# Nanobody replacements on the helical face of a metal-binding protein

The surface covered by the starting nanobody consisted of a largely nonpolar helix face and an acidic patch beside it, with a loop at one edge. The target was a metal-binding protein, possibly just one domain of it. All structures and binding outcomes here came from computation, and none was measured.

Target sequence: MTSTSSSLNEKTDRDTAPGVVVYVCRSCRSEADPNADPRTGATLAQAAVALGQAEGVDVRSVNCLANCKRGLSAAVRSADGWSYMFGSLSEDDAADLLVGARLLSSAPDGLMPWRGRPDSLKRGLVARIPPLNFTEET

Starting nanobody: EVQLVESGGGLVQPGGSLRLSCAASGYTSGIIFTGWYRQAPGKGREFVAAIFRSGKTYYADSVKGRFTISRDNSKNTVYLQMNSLRAEDTAVYYCAALRRGYYEDQYWGQGTQVTVSS

Modelled complex:
């Protein structure tokens, strides 16, 4: 019998984005609220971690992703596919990161599909990083 | 401390509609988002919908196009409009709010029963 009183901080039994981890920079500031305490990046990280726990997506906060000039920032890392770095996120984009993680996890070619990708993860794309075993075909 | 009280549950036939309300009281400043969750008998709690302070919304795939989350800031109340209800929507529905801070705890309501049956 599973607990009926699950919180957003309680880790779920299921994993809906296997092989993918989301990292959210907690140190970024936003231009809209540059003096926020906690920092706006910390608020995004808090929301993403909480929703990830409820939705079965592995989300972790990190101190810095070295992209604070284009904050807020997050990375969607794949074990076997491409990894994606995002900037220009806002504190209410937490759920979009979960959508991106699921899209990447279930993509047969290891690429995050454009169709169905949230607008924040289209506009905010900084880079994609090939998998470790990637070799460019000639 | 934030207190949340759900209301609006009940018995409805398939294809029908219900509107759930989640009234918040206490220290409601700093809420990042308010969400709806549901738990059917013998299943784990699942996410349904969330609304962020900005008004941005997010829905589980199973309810997109049928459910709408909204907010009335003057009443500190979040609503879940549920249309085209199906037997699989039968559950206890909970609202929960995540408040900004270094703690990651959420505040939960006591739940309201929604039953969809002939």
């Amino acid at each position: 019998m599973t607990s009926t009183s699950s919180s957003l901080n309680e880790k779920t039994d299921r994993d809906t984005a296997p092989g993918v981890v989301v990292y959210v920079c907690r140190s970024c500031r936003s231009e809209a609220d540059p003096n926020a305490d906690p920092r706006t990046g910390a608020t995004l990280a808090q929301a993403a971690v909480a929703l990830g726990q409820a939705e079965g997506v592995d989300v972790r906060s990190v101190n810095c992703l070295a992209n604070c000039k284009r904050g807020l920032s997050a990375a969607v890392r794949s074990a076997d596919g491409w990894s994606y770095m995002f900037g220009s996120l806002s504190e209410d984009d937490a759920a979009d990161l979960l959508v991106g993680a699921r899209l990447l996890s279930s993509a047969p070619d290891g690429l995050m599909p454009w169709r169905g990708r949230p607008d924040s993860l289209k506009r905010g794309l900084v880079a994609r990083i090939p998998p470790l075993n990637f070799t460019e075909e000639t | 401390e934030v207190q949340l009280v759900e209301s609006g549950g009940g018995l409805v036939q398939p294809g029908g509609s219900l509107r759930l309300s989640c009234a918040a009281s206490g220290y409601t400043s700093g809420i990042i988002f308010t969400g709806w969750y549901r738990q059917a008998p013998g299943k784990g709690r699942e996410f349904v919908a969330a609304i962020f302070r900005s008004g941005k919304t997010y829905y589980a795939d199973s309810v997109k196009g049928r459910f709408t989350i909204s907010r009335d800031n003057s009443k500190n109340t979040v609503y879940l409009q549920m249309n085209s209800l199906r037997a699989e929507d039968t559950a206890v529905y909970y609202c929960a709010a995540l408040r900004r801070g270094y703690y990651e705890d959420q505040y939960w309501g006591q739940g309201t029963q929604v039953t969809v049956s002939s």

Numbering is sequential along each chain, without an antibody scheme. The helix face ran from target T43 to E55, the acidic patch from target E91 to D96, and the loop included target D37 and P38. Every replacement was in the nanobody, and residues belong to it unless marked as the target's. Each variant was made from and compared with the working design, the best so far.

## R100K, G101T and Y102D

In CDR3, R100 touched target P38, hydrogen-bonded to target T43 and formed a salt bridge with target E91. The G101 backbone bonded to target Q46, and Y102 contacted target D37 and P38.

Predicted binding was much weaker. K100 kept only packing contacts, T101 grazed target Q46, and D102 had no steady partner. Branched threonine may have distorted the backbone where glycine had fitted, though its effect was not isolated.

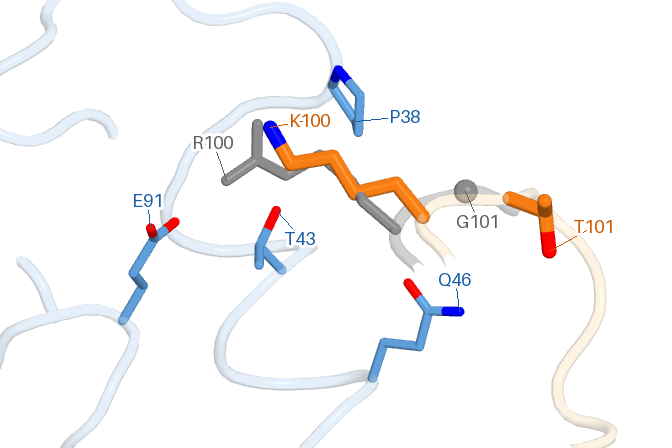
R100K and G101T near target P38, T43, Q46 and E91, with old side chains gray, new ones orange and target residues blue. Throughout, dashed lines are the polar contacts of just the one model drawn; a bond that most other predictions lack is treated as absent in the text.

## I32F, F52H, R100K and Y103F

I32 in CDR1 rested on target T43 and Q46, and F52 in CDR2 on target D92. R100 reached target P38, T43 and E91, while the Y103 backbone bonded to target Q46.

This variant had far weaker predicted binding. With no reliable placement on the target, its contacts could not show which replacement mattered.

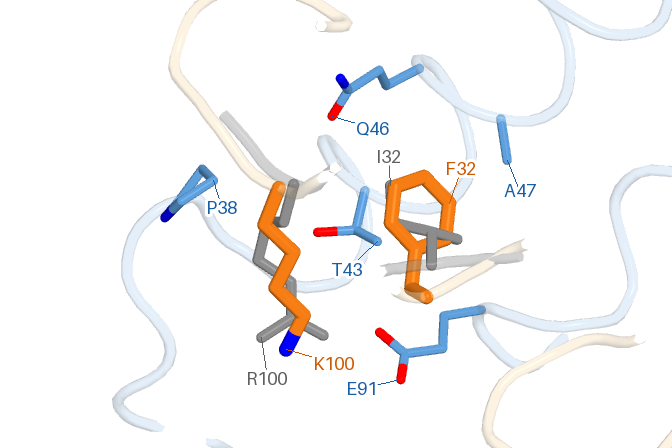
R100K and I32F, overlaid on the earlier pose, near target P38, T43, Q46 and E91.

## F52W, R53N and S54G

These CDR2 residues faced the acidic patch: F52 lay against target D92, R53 paired with target E91, and S54 hydrogen-bonded to target D92.

Predicted binding fell sharply, and the position of the nanobody became uncertain. Enlarging the ring while removing a positive charge and a hydroxyl may have spoiled the loop's fit.

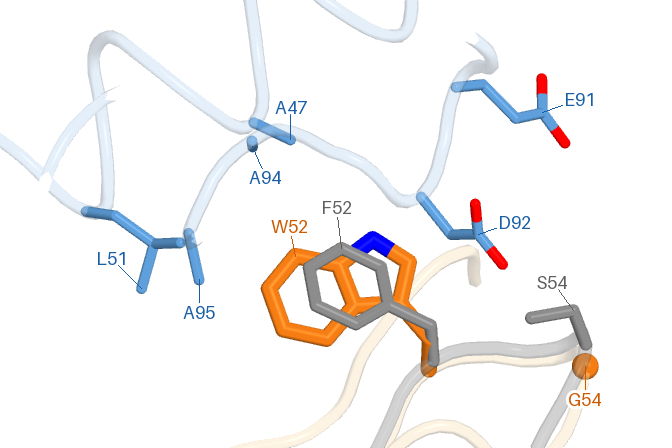
F52W and S54G near target L51, E91, D92 and A95.

## L98I and R100H

L98 in CDR3 lay on target Q46, A47 and A50, and R100 spanned target P38, T43 and E91.

The pair made predicted binding much weaker and gave no dependable pose. Isoleucine branches closer to the backbone than leucine and may have fitted the helix poorly, but the histidine could also have contributed.

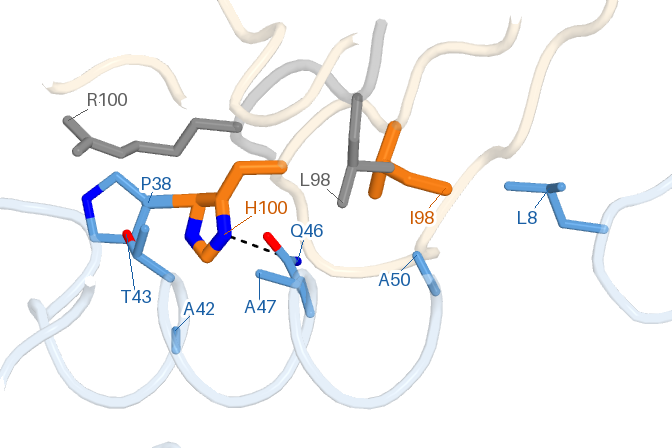
R100H and L98I near target P38, T43, Q46, A47 and A50.

## F33L and K56N

F33 in CDR1 covered target A47 and L51. K56 in CDR2 touched target D92 and formed salt bridges with target D93 and D96.

Binding was predicted to be far weaker, with no trustworthy arrangement of the chains. Less nonpolar cover on the helix and less charge opposite the aspartates were both plausible causes.

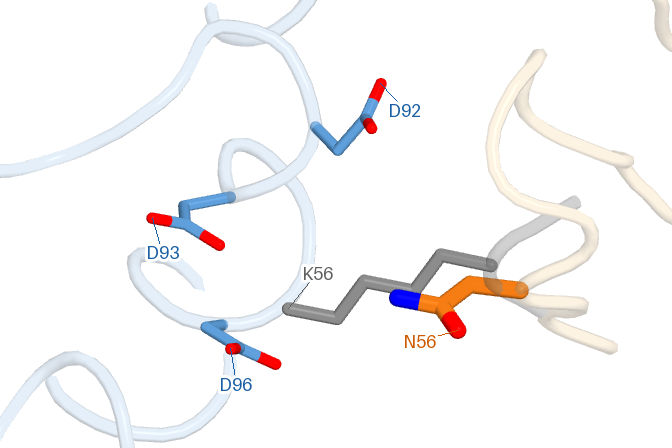
K56N beside target D92, D93 and D96.

## F52L, S54N and Y58V

F52 and S54 both met target D92. Y58, also in CDR2, lay on target A95 and V99 and hydrogen-bonded to target R102.

A large drop in predicted binding followed. In a shifted pose, L52 touched target L51 and A95, N54 bonded to the backbone of target D92, and V58 met target E55. K56 lost its salt bridge to target D93. The smaller side chains probably filled the space of the two rings poorly.

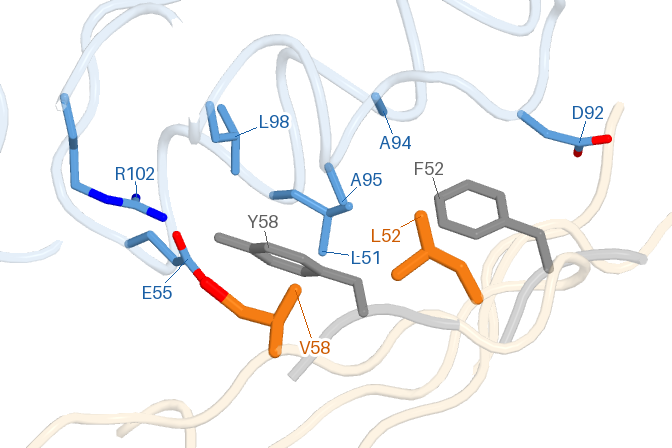
F52L and Y58V near target L51, E55, D92, A95 and R102.

## R99S and E104L

In CDR3, R99 bonded to target Q46 through its backbone, and E104 only brushed that residue.

Predicted binding was weaker. S99 kept the backbone bond, L104 remained marginal, and framework W108 picked up target L8. These contacts did not explain the decline.

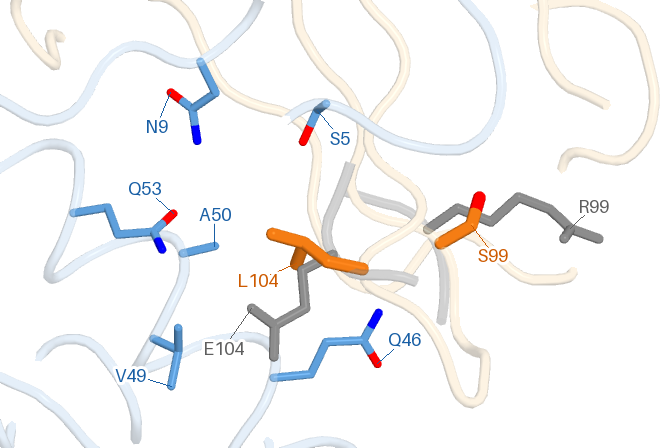
E104L and R99S near target Q46, V49, A50 and Q53.

## Y103E and D105N

The Y103 backbone bonded to target Q46, whereas D105, further along CDR3, had no steady partner.

Predicted binding was stronger, and both replacements entered the working design. E103 only skimmed target Q46, N105 made no lasting contact, and Y102 gained packing against target D37. With so little direct change, the benefit may have come from the loop's shape.

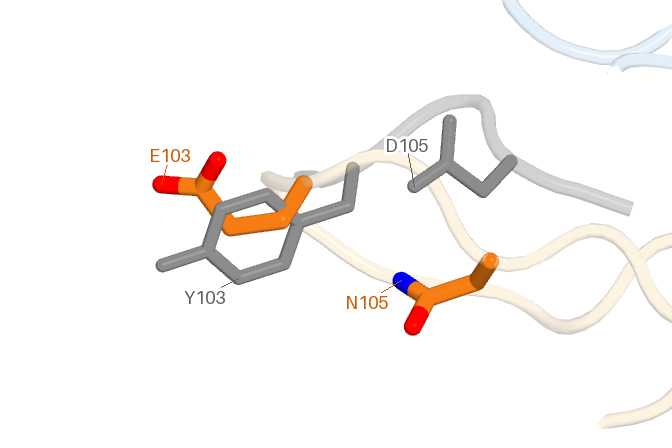
D105N and Y103E, with the old binder overlaid on the new pose and no target residue near enough to draw.

## R53H, A96F and Q106M

R53 paired with target E91. In the new working design, the CDR3 residues A96 and Q106 touched target L8, and Q106 also bonded to its backbone.

This combination weakened predicted binding. H53 and F96 had no steady contacts, M106 moved to target A50, and framework Y37 lost target L8. The lost charge or the added bulk could have been responsible.

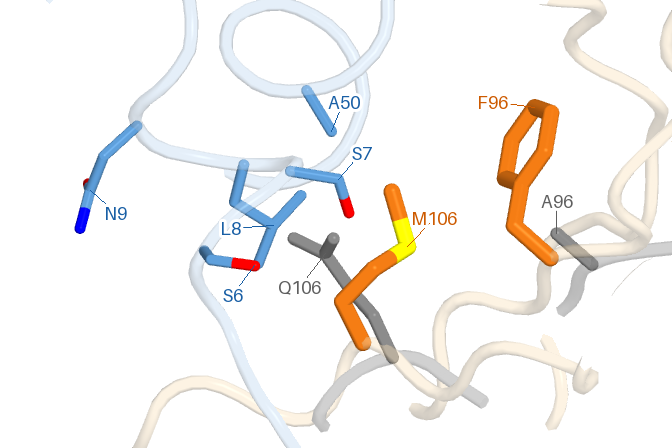
Q106M and A96F near target L8, N9 and A50.

## R99H, Y102E, E104R and N105D

The R99 backbone bonded to target Q46, and Y102 contacted target D37 and P38. E104 and N105 had no regular partners.

Predicted binding was about unchanged, so the working design stayed. The pose shifted, H99 kept the backbone bond, and the other new residues made no steady contact. The ring at 102 thus seemed dispensable in this setting.

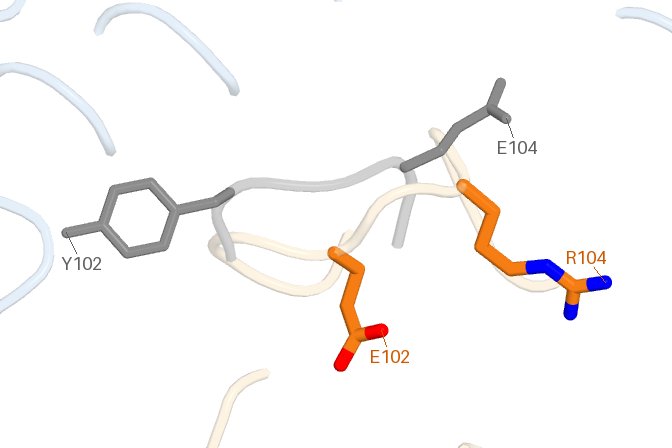
Y102E and E104R, with the old binder overlaid on the new pose and no target residue within drawing range.

## F52M and Q106S

F52 now sat among target L51, D92 and A94, and Q106 packed against and bonded to target L8.

The result was weaker predicted binding. M52 hardly reached target L51 and D92, S106 kept packing but lost the hydrogen bond, and K56 stopped touching target D92. Flexible methionine may have been a poor substitute for a flat ring between helix and acidic patch.

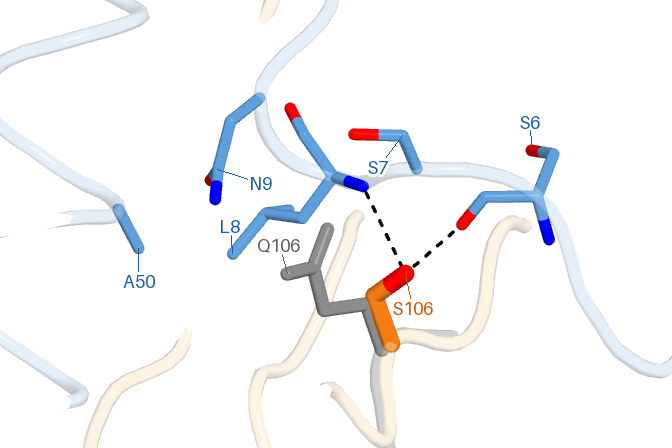
Q106S near target S7, L8, N9 and A50.

## F52H, K56H, L98Y and R99N

F52 touched target L51, D92 and A94, and K56 paired with target D93 and D96. L98 lay on target L8, Q46 and A47, and the R99 backbone bonded to target Q46.

Predicted binding was far weaker, and no pose could be trusted. Mostly neutral histidine would replace lysine's charge poorly, and tyrosine may have crowded the helix, but these effects could not be separated.

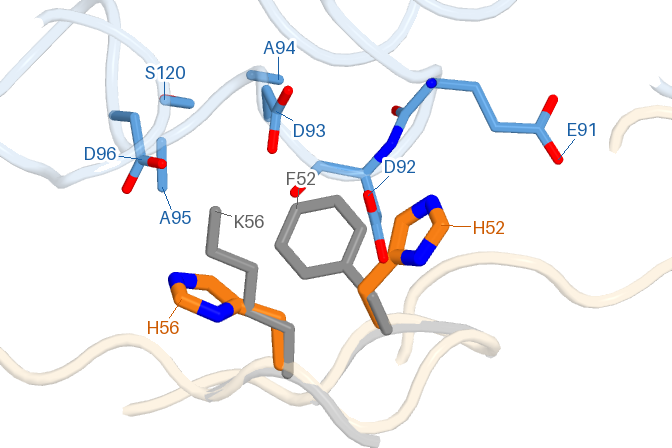
F52H and K56H, overlaid on the earlier pose, near target D92, D93, A94 and D96.

## A96G and R100K

A96 touched target L8, while R100 rested on target P38 and paired with target E91.

Predicted binding held roughly level, and neither replacement was kept. In a shifted pose, G96 lost its contact and K100 only grazed target T43 and Q46. Arginine's salt bridge therefore looked nonessential, and R100K alone seemed unlikely to explain the earlier large losses.

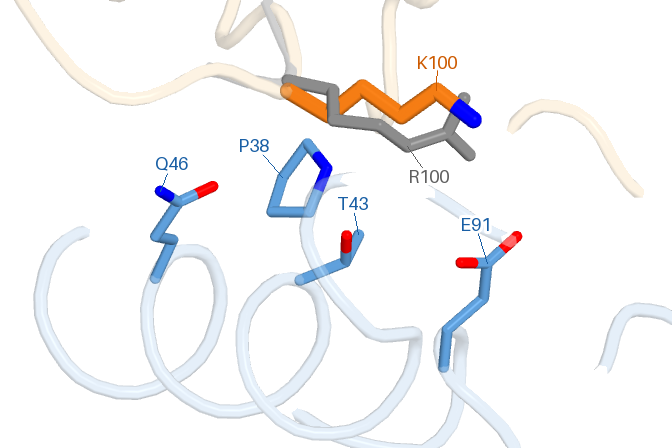
R100K near target P38, T43, Q46 and E91.

## R99L, E104P and N105K

R99 made its backbone bond to target Q46, and neither E104 nor N105 held a steady contact.

The variant showed stronger predicted binding and became the working design. P104 settled against target Q46, K105 brushed target L8, and L99 had no steady partner. The gain came despite R53 losing its salt bridge to target E91. Proline may have stiffened CDR3 in a useful shape, although it was not tested alone.

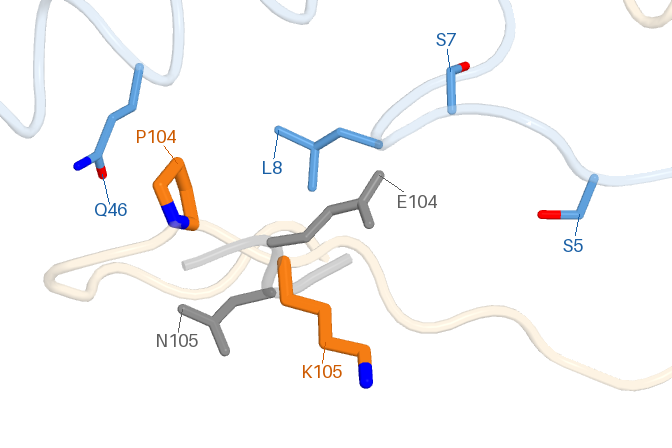
E104P and N105K near target S5, S7, L8 and Q46.

## G30S, I32L, S54Y and Q106I

G30 in CDR1 had no steady contact, and I32 touched target T43. S54 packed against and bonded to target D92, while Q106 only skimmed target L8.

Predicted binding grew stronger, and all four were carried forward. S30 stayed free and L32 kept target T43. Y54 lay across target E91 and D92, with a backbone bond to the latter, and I106 reached target A50. As the pose shifted, framework Y37 gained target A54 and a hydrogen bond to target E55. Broader cover of both surfaces may have explained the gain.

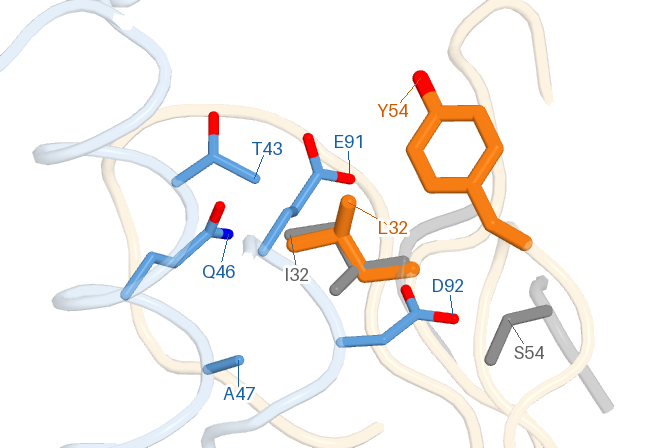
I32L and S54Y near target T43, Q46, E91 and D92.

## F52H and Y54N

F52 contacted target L51, D92 and A95, and Y54 covered target E91 and D92.

Predicted binding became much weaker. The pose moved, H52 bonded to the backbone of target D92 but left target L51 and A95, and N54 scarcely reached target D92. L32 and F33 also lost helix contacts. New polar bonds apparently could not make up for the lost aromatic packing.

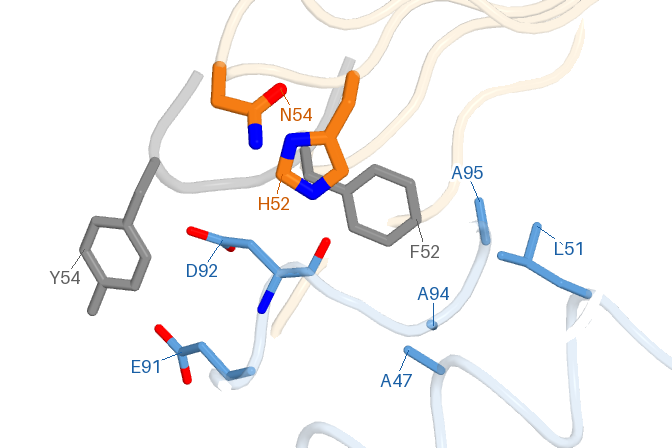
F52H and Y54N near target L51, E91, D92 and A95.

## The final design

The best design overall carried G30S, I32L, S54Y, R99L, Y103E, E104P, D105K (by way of asparagine) and Q106I. Its predicted binding was far stronger than that of the start, and its interface was modelled with confidence.

Final nanobody: EVQLVESGGGLVQPGGSLRLSCAASGYTSSILFTGWYRQAPGKGREFVAAIFRYGKTYYADSVKGRFTISRDNSKNTVYLQMNSLRAEDTAVYYCAALLRGYEPKIYWGQGTQVTVSS

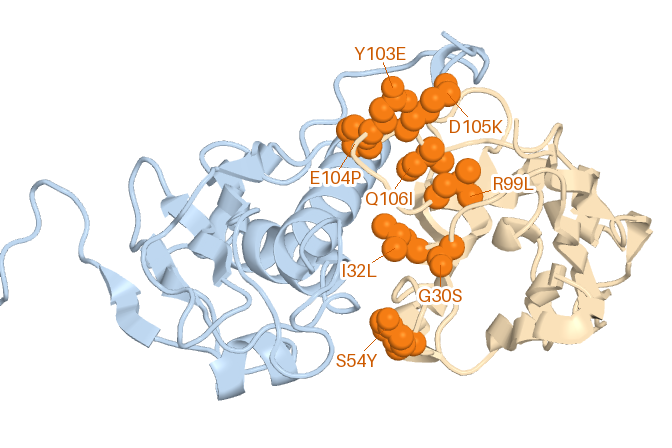
The whole final complex, with the target pale blue, the binder pale orange and side chains differing from the start as orange spheres.

## What the predictions favored

On the helix, the predictions favored nonpolar cover: L32 on target T43, F33 on target A47 and L51, and L98, P104 and I106 around target A50. Target Q46 was held by CDR3 backbone hydrogen bonds, making loop shape a likely priority, while framework Y37 and F47 met target E55.

At the acidic patch, they favored aromatic packing alongside positive charge. F52 bridged target L51, D92 and A95, Y54 covered target E91 and D92, and Y58 lay on target A95 and D96. K56 paired with target D93 and D96, and R53 with target E91, although that bridge came and went.

Replacements always came in groups, so no single preference was proven. Every variant that replaced F52, R53, K56 or L98 had weaker predicted binding, with the evidence most consistent across the many alternatives to F52. The predictions argued against trading the CDR2 rings for smaller or polar residues, removing its positive charges, or reshaping L98. They left more freedom at 99 and from 102 to 105.